# An antibody Fv against a bacterial short-chain dehydrogenase

The target, a bacterial short-chain dehydrogenase or part of one: MPRKLEGKVAIVTGGNSGIGEVTVHLFAQEGASLAIMARREEQGKIVQAAVQAKGGTAEIIRCGVSKSDDIRDAVDKTVALFGGVDVLFNNAGGGGPQQFPNESLQ

The starting Fv: VH: QVQLVQSGAEVKKPGASVKVSCETSGYSITSQSLSWVRQAPGHGLEWMGWIYAKNGRTNYAQKLQGRVTMTTDTSTSTAYMELRSLRSDDTAVYYCARRHPSPNGRGYWGQGTLVTVSS VL: DIQMTQSPSSVSASVGDRVTITCRASQGIDTILAWFQHKPGKAPKLLIYAASRLQSGVPSRFSGSGSGTDFTLTISSLQPEDFATYYCQQMASTRRTFGQGTRLEIK

Here is the predicted structure of the unmutated complex.
């Protein structure tokens, strides 16, 4: 039986700490490829390395220079890297007035 | 198995438009982005852009902004690339491609479509 | 856009030779770089992804290295089927770019 997210691509905002970091590990454990949104890549690299050490796939997506475009930019970059996006987990909460729904968690 | 089949060769005059099709099979056209790449005679590969059918977003090479439109028709599983205001230096073989450079993406390419622009 | 500069533009070599092709990015791209082989009349073929990872089915005489801005493709012992044009491509940006290509010819 395939893992719940086998072959899927997920973006996790704020995936470098807290609930976001836990979510990254859970999604990777279920077979997803992870795009970890982080403003500074050094914070995300520790999470990325931990995922990779367990045989998972994760890449860091740096935030854009414009706050209004951060999610759209992350989707575009994730599509460029992984060919698609299946799940958007918006952990950042207070980052803006509009949030994308999380299909797998809603 | 994944297959990308392109429309046949075309001859165009400068100022005209061309629309190349790429029929996909073996995967859902909405599951992966599709890129267009061209090669002019005696020149290297040039990335033209990609379209992600799931959300309709496109990203085009800067030099082609305003002249290129990439679309999909999900009911026929077909992608299209339209290049307008053709010039002789648009003579090239045009490819559609589905690929992930990393991590473990499998690359699939159409057979290529020759577009010749001559007066 | 990120420019990719390959060198040399062409190389003449004999079967059995070791060949090295370099690619330089105009800004850092970490390891998000691929190498392609292109023969006339065929679609391009992916050889190396993530700068150094060999694509399945590609002979082990091909190897890639580098990170940041400087990257190298090496063919350790050239075979007759390796005469082709080679391209690097960055995918770190949403607007991908190819290098200008390196033509590998029979001496």
């Amino acid at each position: 039986m395939p893992r719940k997210l086998e072959g899927k691509v997920a973006i996790v905002t704020g995936g470098n700490s807290g609930i976001g970091e836990v979510t990254v590990h859970l999604f990777a454990q279920e077979g997803a490829s992870l795009a970890i949104m982080a403003r500074r890549e050094e914070q995300g690299k520790i999470v990325q390395a931990a995922v990779q050490a367990k045989g998972g796939t994760a890449e860091i997506i740096r935030c854009g220079v414009s706050k209004s475009d951060d999610i759209r930019d992350a989707v575009d970059k994730t599509v460029a890297l992984f060919g698609g996006v299946d799940v958007l987990f918006n952990n950042a909460g207070g980052g803006g007035p509009q949030q994308f729904p999380n299909e797998s968690l809603q | 198995q994944v297959q990308l089949v392109q429309s046949g060769a075309e001859v165009k005059k400068p100022g005209a438009s061309v629309k190349v099709s790429c029929e996909t099979s073996g995967y859902s056209i909405t599951s992966q982005s599709l890129s267009w790449v061209r090669q002019a005679p005696g020149h290297g590969l040039e990335w033209m852009g990609w379209i992600y059918a799931k959300n309709g977003r496109t990203n085009y090479a800067q030099k082609l902004q305003g002249r290129v439109t990439m679309t999909t028709d999900t009911s026929t599983s077909t992608a299209y690339m339209e290049l307008r205001s053709l010039r002789s230096d648009d003579t090239a073989v045009y490819y559609c491609a589905r690929r992930h450079p990393s991590p473990n993406g499998r690359g699939y390419w159409g057979q290529g479509t020759l577009v010749t622009v001559s007066s | 856009d990120i420019q990719m500069t390959q060198s040399p533009s062409s190389v003449s070599a004999s079967v059995g030779d070791r060949v090295t092709i370099t690619c330089r990015a105009s800004q850092g791209i970490d390891t998000i770089l691929a190498w392609f082989q292109h023969k006339p009349g065929k679609a391009p073929k992916l050889l190396i992804y993530a700068a150094s990872r060999l694509q399945s089915g590609v002979p082990s005489r091909f190897s890639g290295s580098g990170s940041g801005t400087d990257f190298t493709l090496t063919i350790s012992s050239l075979q007759p089927e390796d005469f082709a044009t080679y391209y690097c491509q960055q995918m770190a940006s949403t607007r991908r770019t190819f290098g200008q290509g390196t033509r590998l010819e029979i001496k």

The site centres on a target helix running through Arg72, Asp76, Ala80 and Phe82, and the following loop from Gly83 to Asp86, with neighbouring strands alongside. Antibody residues are marked HC (heavy chain) or LC (light chain) and numbered sequentially along each chain; unmarked residues are the target's. All structures and binding changes here are computational predictions, not observations.

## HC CDR2 and the light chain along the helix

The first design combines HC Tyr52 to Met, HC Lys54 to Tyr, HC Arg57 to Gly and LC Arg96 to Pro, and computed binding is far weaker. It cannot be placed reliably on the target. Originally, HC Tyr52 packs against Val79 and Gly84, and both it and HC Lys54 hydrogen-bond to the Val85 backbone. HC Lys54 and HC Arg57 form salt bridges with Asp86 and Asp76, while LC Arg96 bonds to the Ala80 backbone. Stripping three positive charges from beside acids and backbone carbonyls is probably costly, though no single replacement can be blamed.

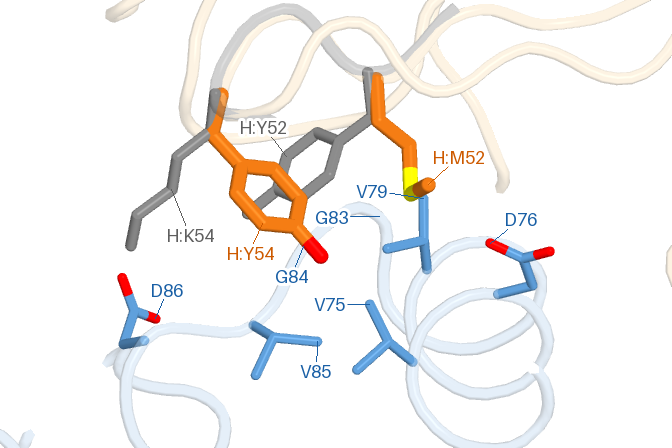
HC Lys54 to Tyr and HC Tyr52 to Met, overlaid on the earlier pose near Val79, Val85 and Asp86, with old side chains gray, new ones orange and target residues blue. Each close-up shows one of several predicted models, with close polar atoms joined by dashes; the description keeps to bonds found in a majority of the models.

For LC Met91 to Val, the model expects binding to hold. Both side chains only graze Leu81, the valine also brushing Ala80. A salt bridge from LC Asp30 to Arg62 disappears at no evident cost. The starting Fv remains the current lead.

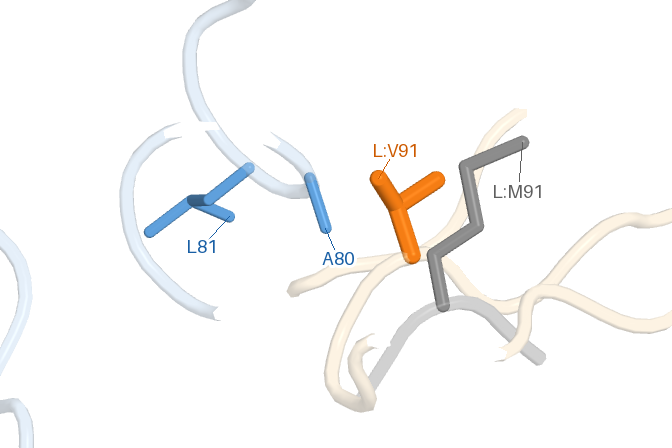
LC Met91 to Val beside Ala80 and Leu81.

With HC Leu34 to Ile, HC His100 to Asp, LC Asp30 to Tyr and LC Thr94 to Val in the sequence, predicted affinity is lower, and the pose is uncertain. In the lead, HC Leu34 has no lasting contact, HC His100 bonds to the Phe82 backbone, LC Asp30 pairs with Arg62, and LC Thr94 rests on Asp76 and Lys77. An aspartate may suit the carbonyls at the helix end poorly, but the four effects cannot be separated.

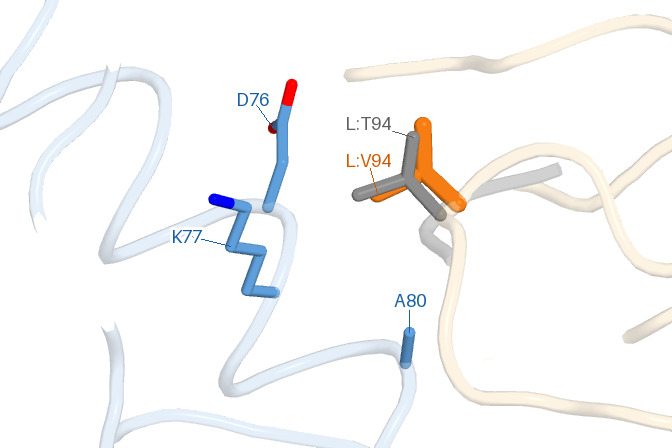
LC Thr94 to Val, overlaid on the earlier pose by Asp76, Lys77 and Ala80.

## Around Leu81 and Gly83

Modeling suggests that LC Ile32 to Arg loses affinity. The isoleucine lies against Leu81, and the variant has no trustworthy pose. Presumably, in this arrangement, a long charged side chain finds nothing to repay the disturbed hydrophobic contact.

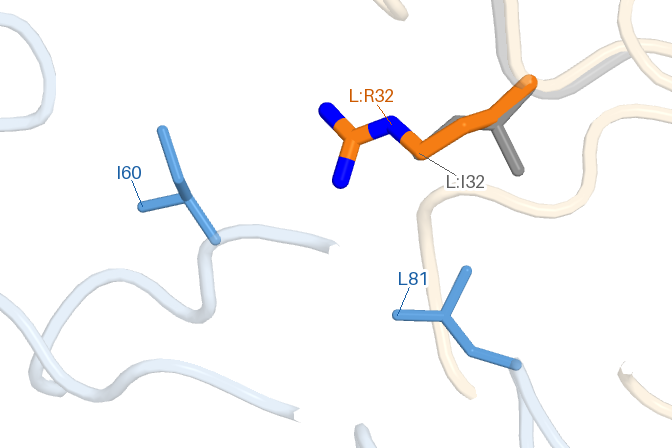
LC Ile32 to Arg, overlaid on the earlier pose near Ile60 and Leu81.

Against the current lead, HC Ser33 to Ala likely ties on binding. The hydrogen bond to Gly83 runs backbone to backbone, so it survives without the hydroxyl.

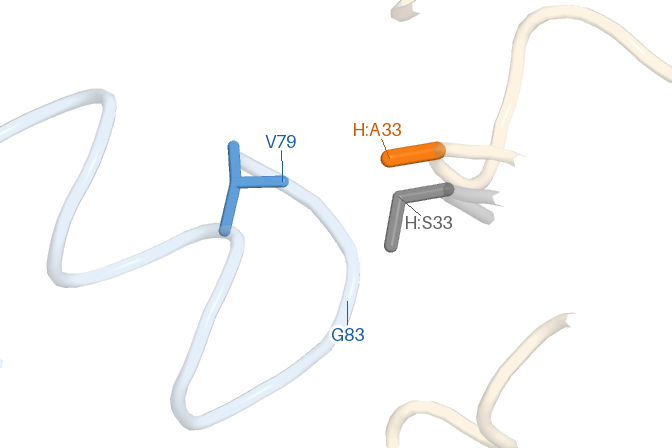
HC Ser33 to Ala near Val79 and Gly83.

With HC His100 to Gln, the Fv is predicted to bind neither more nor less tightly. The histidine's hydrogen bond and its packing on Phe82 and Gly83 dwindle to a glancing touch, while HC Trp50 picks up Ala80. Either that compensates, or the histidine contributes little.

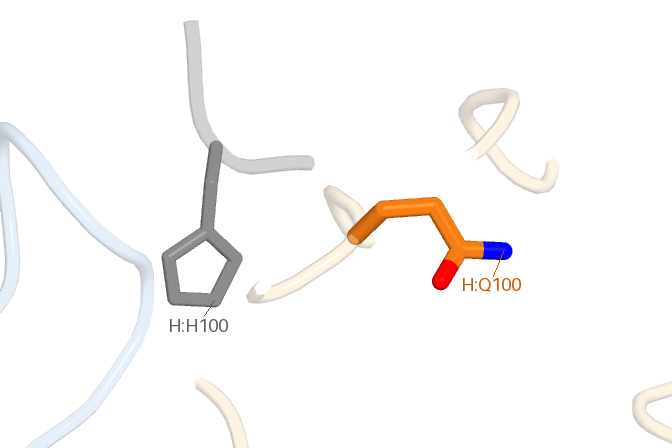
HC His100 to Gln, with the old binder overlaid on the new pose.

## The CDR3 loops and their neighbours

Computed for HC Tyr52 to His, HC Ser102 to Leu, HC Pro103 to Tyr and LC Arg96 to Leu together: much weaker binding. No dependable pose emerges. HC Ser102 has no steady partner in the lead, but HC Pro103 sits against Thr57 and Phe82, and leucine cannot reproduce an arginine side chain's hydrogen bonding. Like the first design, this one alters both HC Tyr52 and LC Arg96, which casts suspicion on them without isolating either.

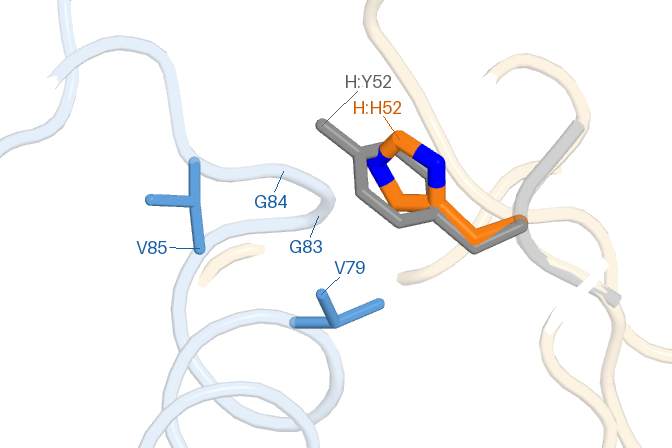
HC Tyr52 to His, overlaid on the earlier pose by Val79, Gly84 and Val85.

For LC Ser93 to Arg, the model expects binding to stay level. The serine just brushes Ala80 and the arginine settles on nothing, so the added charge apparently goes unused.

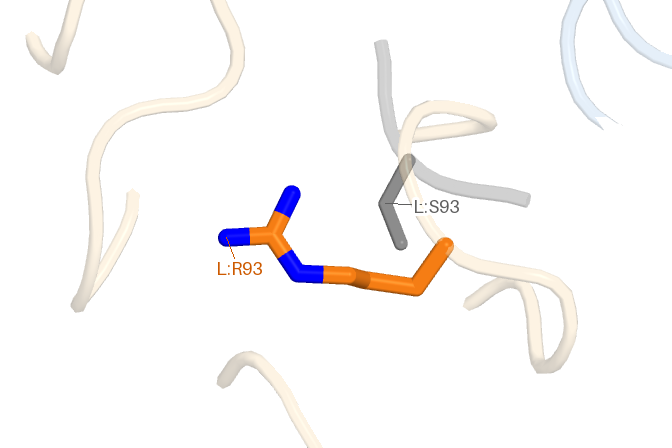
LC Ser93 to Arg, with no target residue close enough to show.

Once HC Pro101 to Val is in the sequence, predicted affinity is essentially unchanged. A marginal contact with Leu81 becomes an equally marginal one with Phe82.

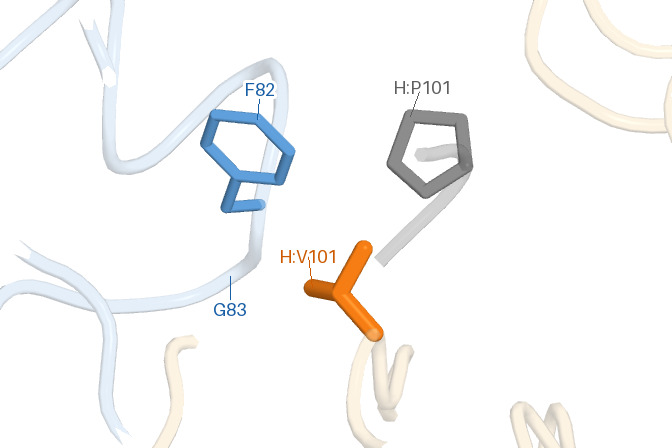
HC Pro101 to Val near Phe82 and Gly83, with the old binder overlaid on the new pose.

Modeling suggests that LC Thr94 to Trp costs affinity, and it leaves the pose unresolved. The threonine fits against Asp76 and Lys77, where an indole is probably too bulky. None of the replacements so far is kept.

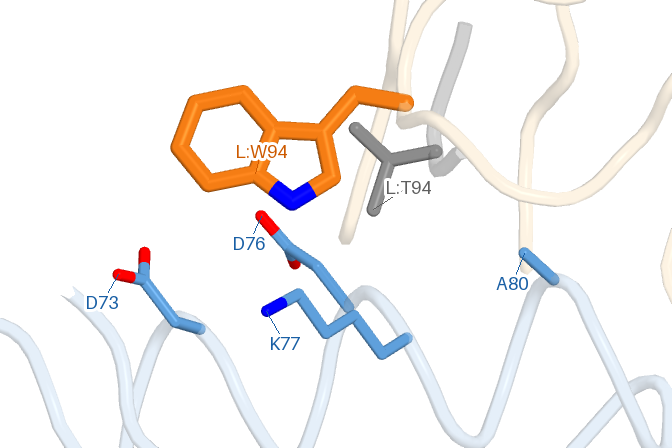
LC Thr94 to Trp, overlaid on the earlier pose by Asp73, Asp76, Lys77 and Ala80.

## Asp86 and the rim of the site

Against the current lead, the combination of HC Gln32 to Arg, HC Lys54 to Arg, HC His100 to Asn and HC Asn104 to Thr likely wins on binding. Where the glutamine only packs on Gly83, HC Arg32 adds a salt bridge to Asp86 and a hydrogen bond to the Gly7 backbone. HC Arg54 keeps the lysine's Asp86 bridge, though not its Val85 bond in this pose. HC Asn100 hardly reaches Phe82, and HC position 104 has no steady contact before or after. HC Arg32 offers the most plausible explanation, but the gain belongs to the set. All four carry forward as the current lead.

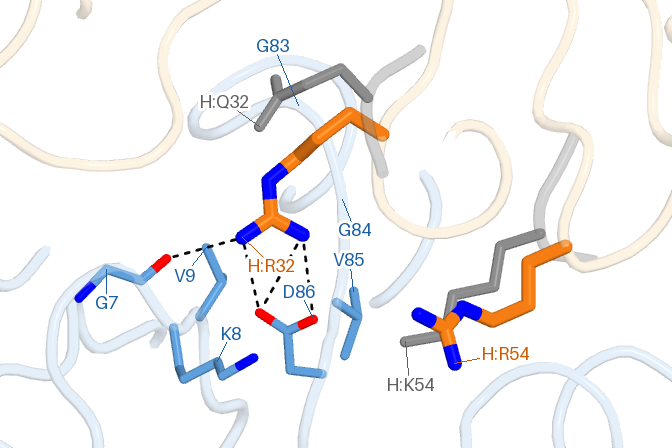
HC Gln32 to Arg and HC Lys54 to Arg around Gly7, Gly83, Val85 and Asp86.

With LC Asp30 to Ile, the Fv is modelled as neither a tighter nor a weaker binder. The aspartate has no stable partner in this lead, and the isoleucine finds none. Small rearrangements elsewhere seem to balance out.

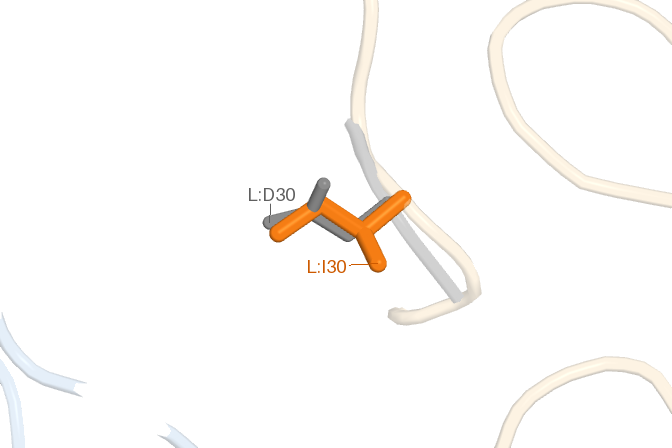
LC Asp30 to Ile, with the old binder overlaid on the new pose.

Computed for HC Asn55 to Ser: much the same binding. The asparagine touches Leu105 and the shorter serine does not, so that contact looks dispensable. Neither this replacement nor the previous one is kept.

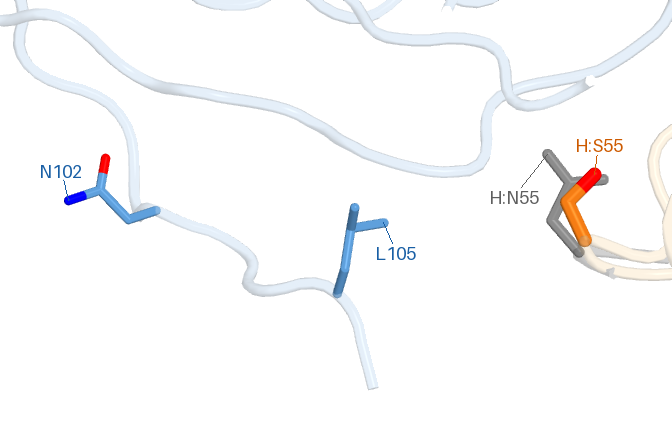
HC Asn55 to Ser near Asn102 and Leu105.

## HC position 99 and the CDR1 loops

For HC Arg99 to His, the model expects binding to rise. The arginine hydrogen-bonds to the Ala80 and Leu81 backbone, whereas the histidine holds no steady contact. The Fv shifts, however: HC Trp50 gains Ala80, LC Ile32 reaches Glu59, and LC Arg53 bonds to the Gly56 backbone. My inference is that the arginine was holding the Fv in a less favourable position. This design becomes the current lead.

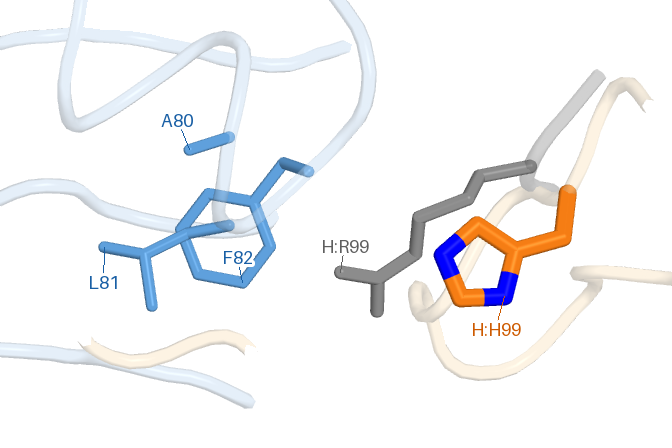
HC Arg99 to His beside Ala80, Leu81 and Phe82.

Once HC Arg32 to Phe is in the sequence, predicted affinity is far lower, and the lead stands. The ring still packs on Gly83 but can form neither the Asp86 salt bridge nor the Gly7 hydrogen bond. This lone replacement argues that the arginine's polar contacts matter much more than its bulk.

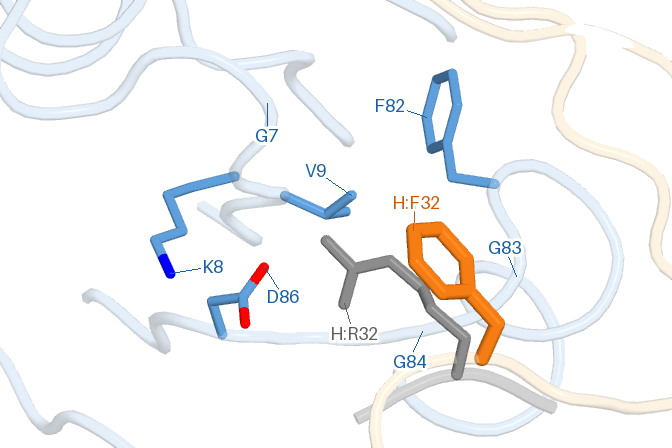
HC Arg32 to Phe among Gly7, Gly83 and Asp86.

Modeling suggests that LC Ile32 to Arg, made in the current lead, gains affinity. The arginine keeps the Leu81 packing, turns the Glu59 contact into a salt bridge, and hydrogen-bonds to the Ile60 backbone. The same replacement was unfavourable in the starting Fv; the likely difference is that the shifted pose brings Glu59 within reach. It is carried forward.

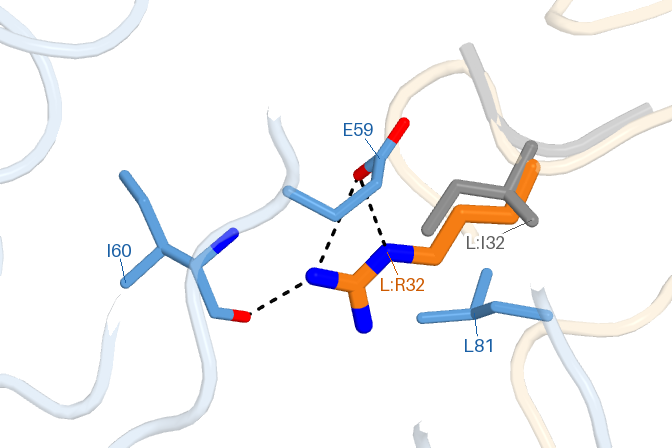
LC Ile32 to Arg with Glu59, Ile60 and Leu81.

Against the current lead, HC His99 to Met likely ties on binding, and the histidine stays. It only skims Gly83, and the methionine has no lasting contact. This fits the idea that the earlier gain came from removing the arginine.

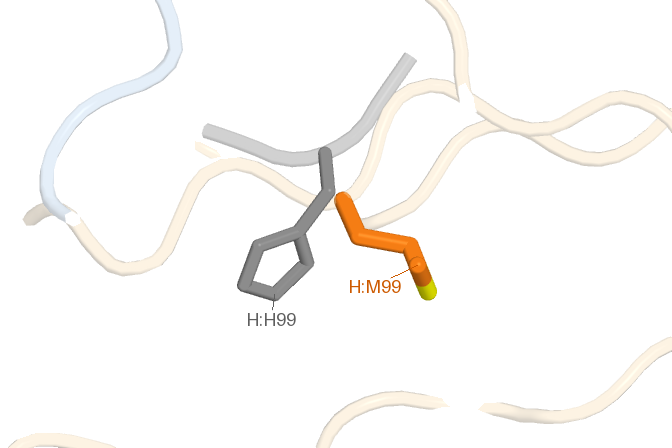
HC His99 to Met, with no target residue close enough to show.

## What the target wants from a binder

The best design carries HC Gln32 to Arg, HC Lys54 to Arg, HC Arg99 to His, HC His100 to Asn, HC Asn104 to Thr and LC Ile32 to Arg. It is predicted to bind far more tightly than the starting Fv, with a confidently modelled interface.

Its sequence: VH: QVQLVQSGAEVKKPGASVKVSCETSGYSITSRSLSWVRQAPGHGLEWMGWIYARNGRTNYAQKLQGRVTMTTDTSTSTAYMELRSLRSDDTAVYYCARHNPSPTGRGYWGQGTLVTVSS VL: DIQMTQSPSSVSASVGDRVTITCRASQGIDTRLAWFQHKPGKAPKLLIYAASRLQSGVPSRFSGSGSGTDFTLTISSLQPEDFATYYCQQMASTRRTFGQGTRLEIK

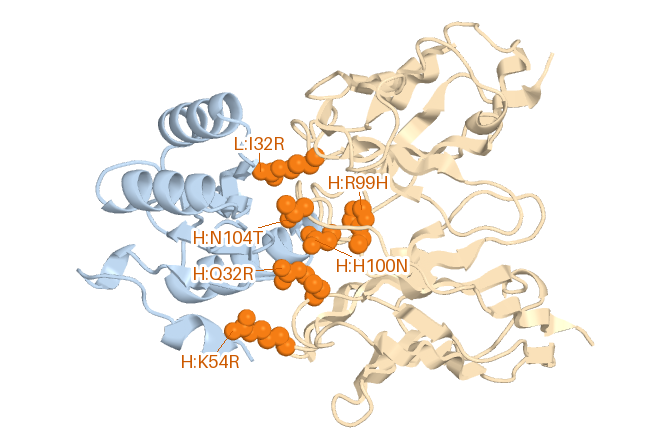
The final complex, with the target pale blue, the binder pale orange and side chains that differ from the start as orange spheres.

The predictions favor arginines that reach both an acid and the target backbone: HC Arg32 at Asp86 and Gly7, and, once the pose allows, LC Arg32 at Glu59 and Ile60. They also favor keeping the core, although its residues were never varied singly: aromatic HC Trp50 and HC Tyr52 over Val79, HC Arg57 at Asp76, and hydrogen-bond donors at HC 54 and LC 96 for the Val85 and Ala80 backbone. HC 33 binds through its own backbone and accepts Ser or Ala, while HC 55, HC 101, LC 30, LC 91 and LC 93 each tolerate the single replacement tried.

The model disfavors Phe at HC 32, a bulky ring at LC 94, wholesale changes to the core, and Arg at HC 99, where His or Met serves better. Added positive charge appears to help only where the pose gives it a partner.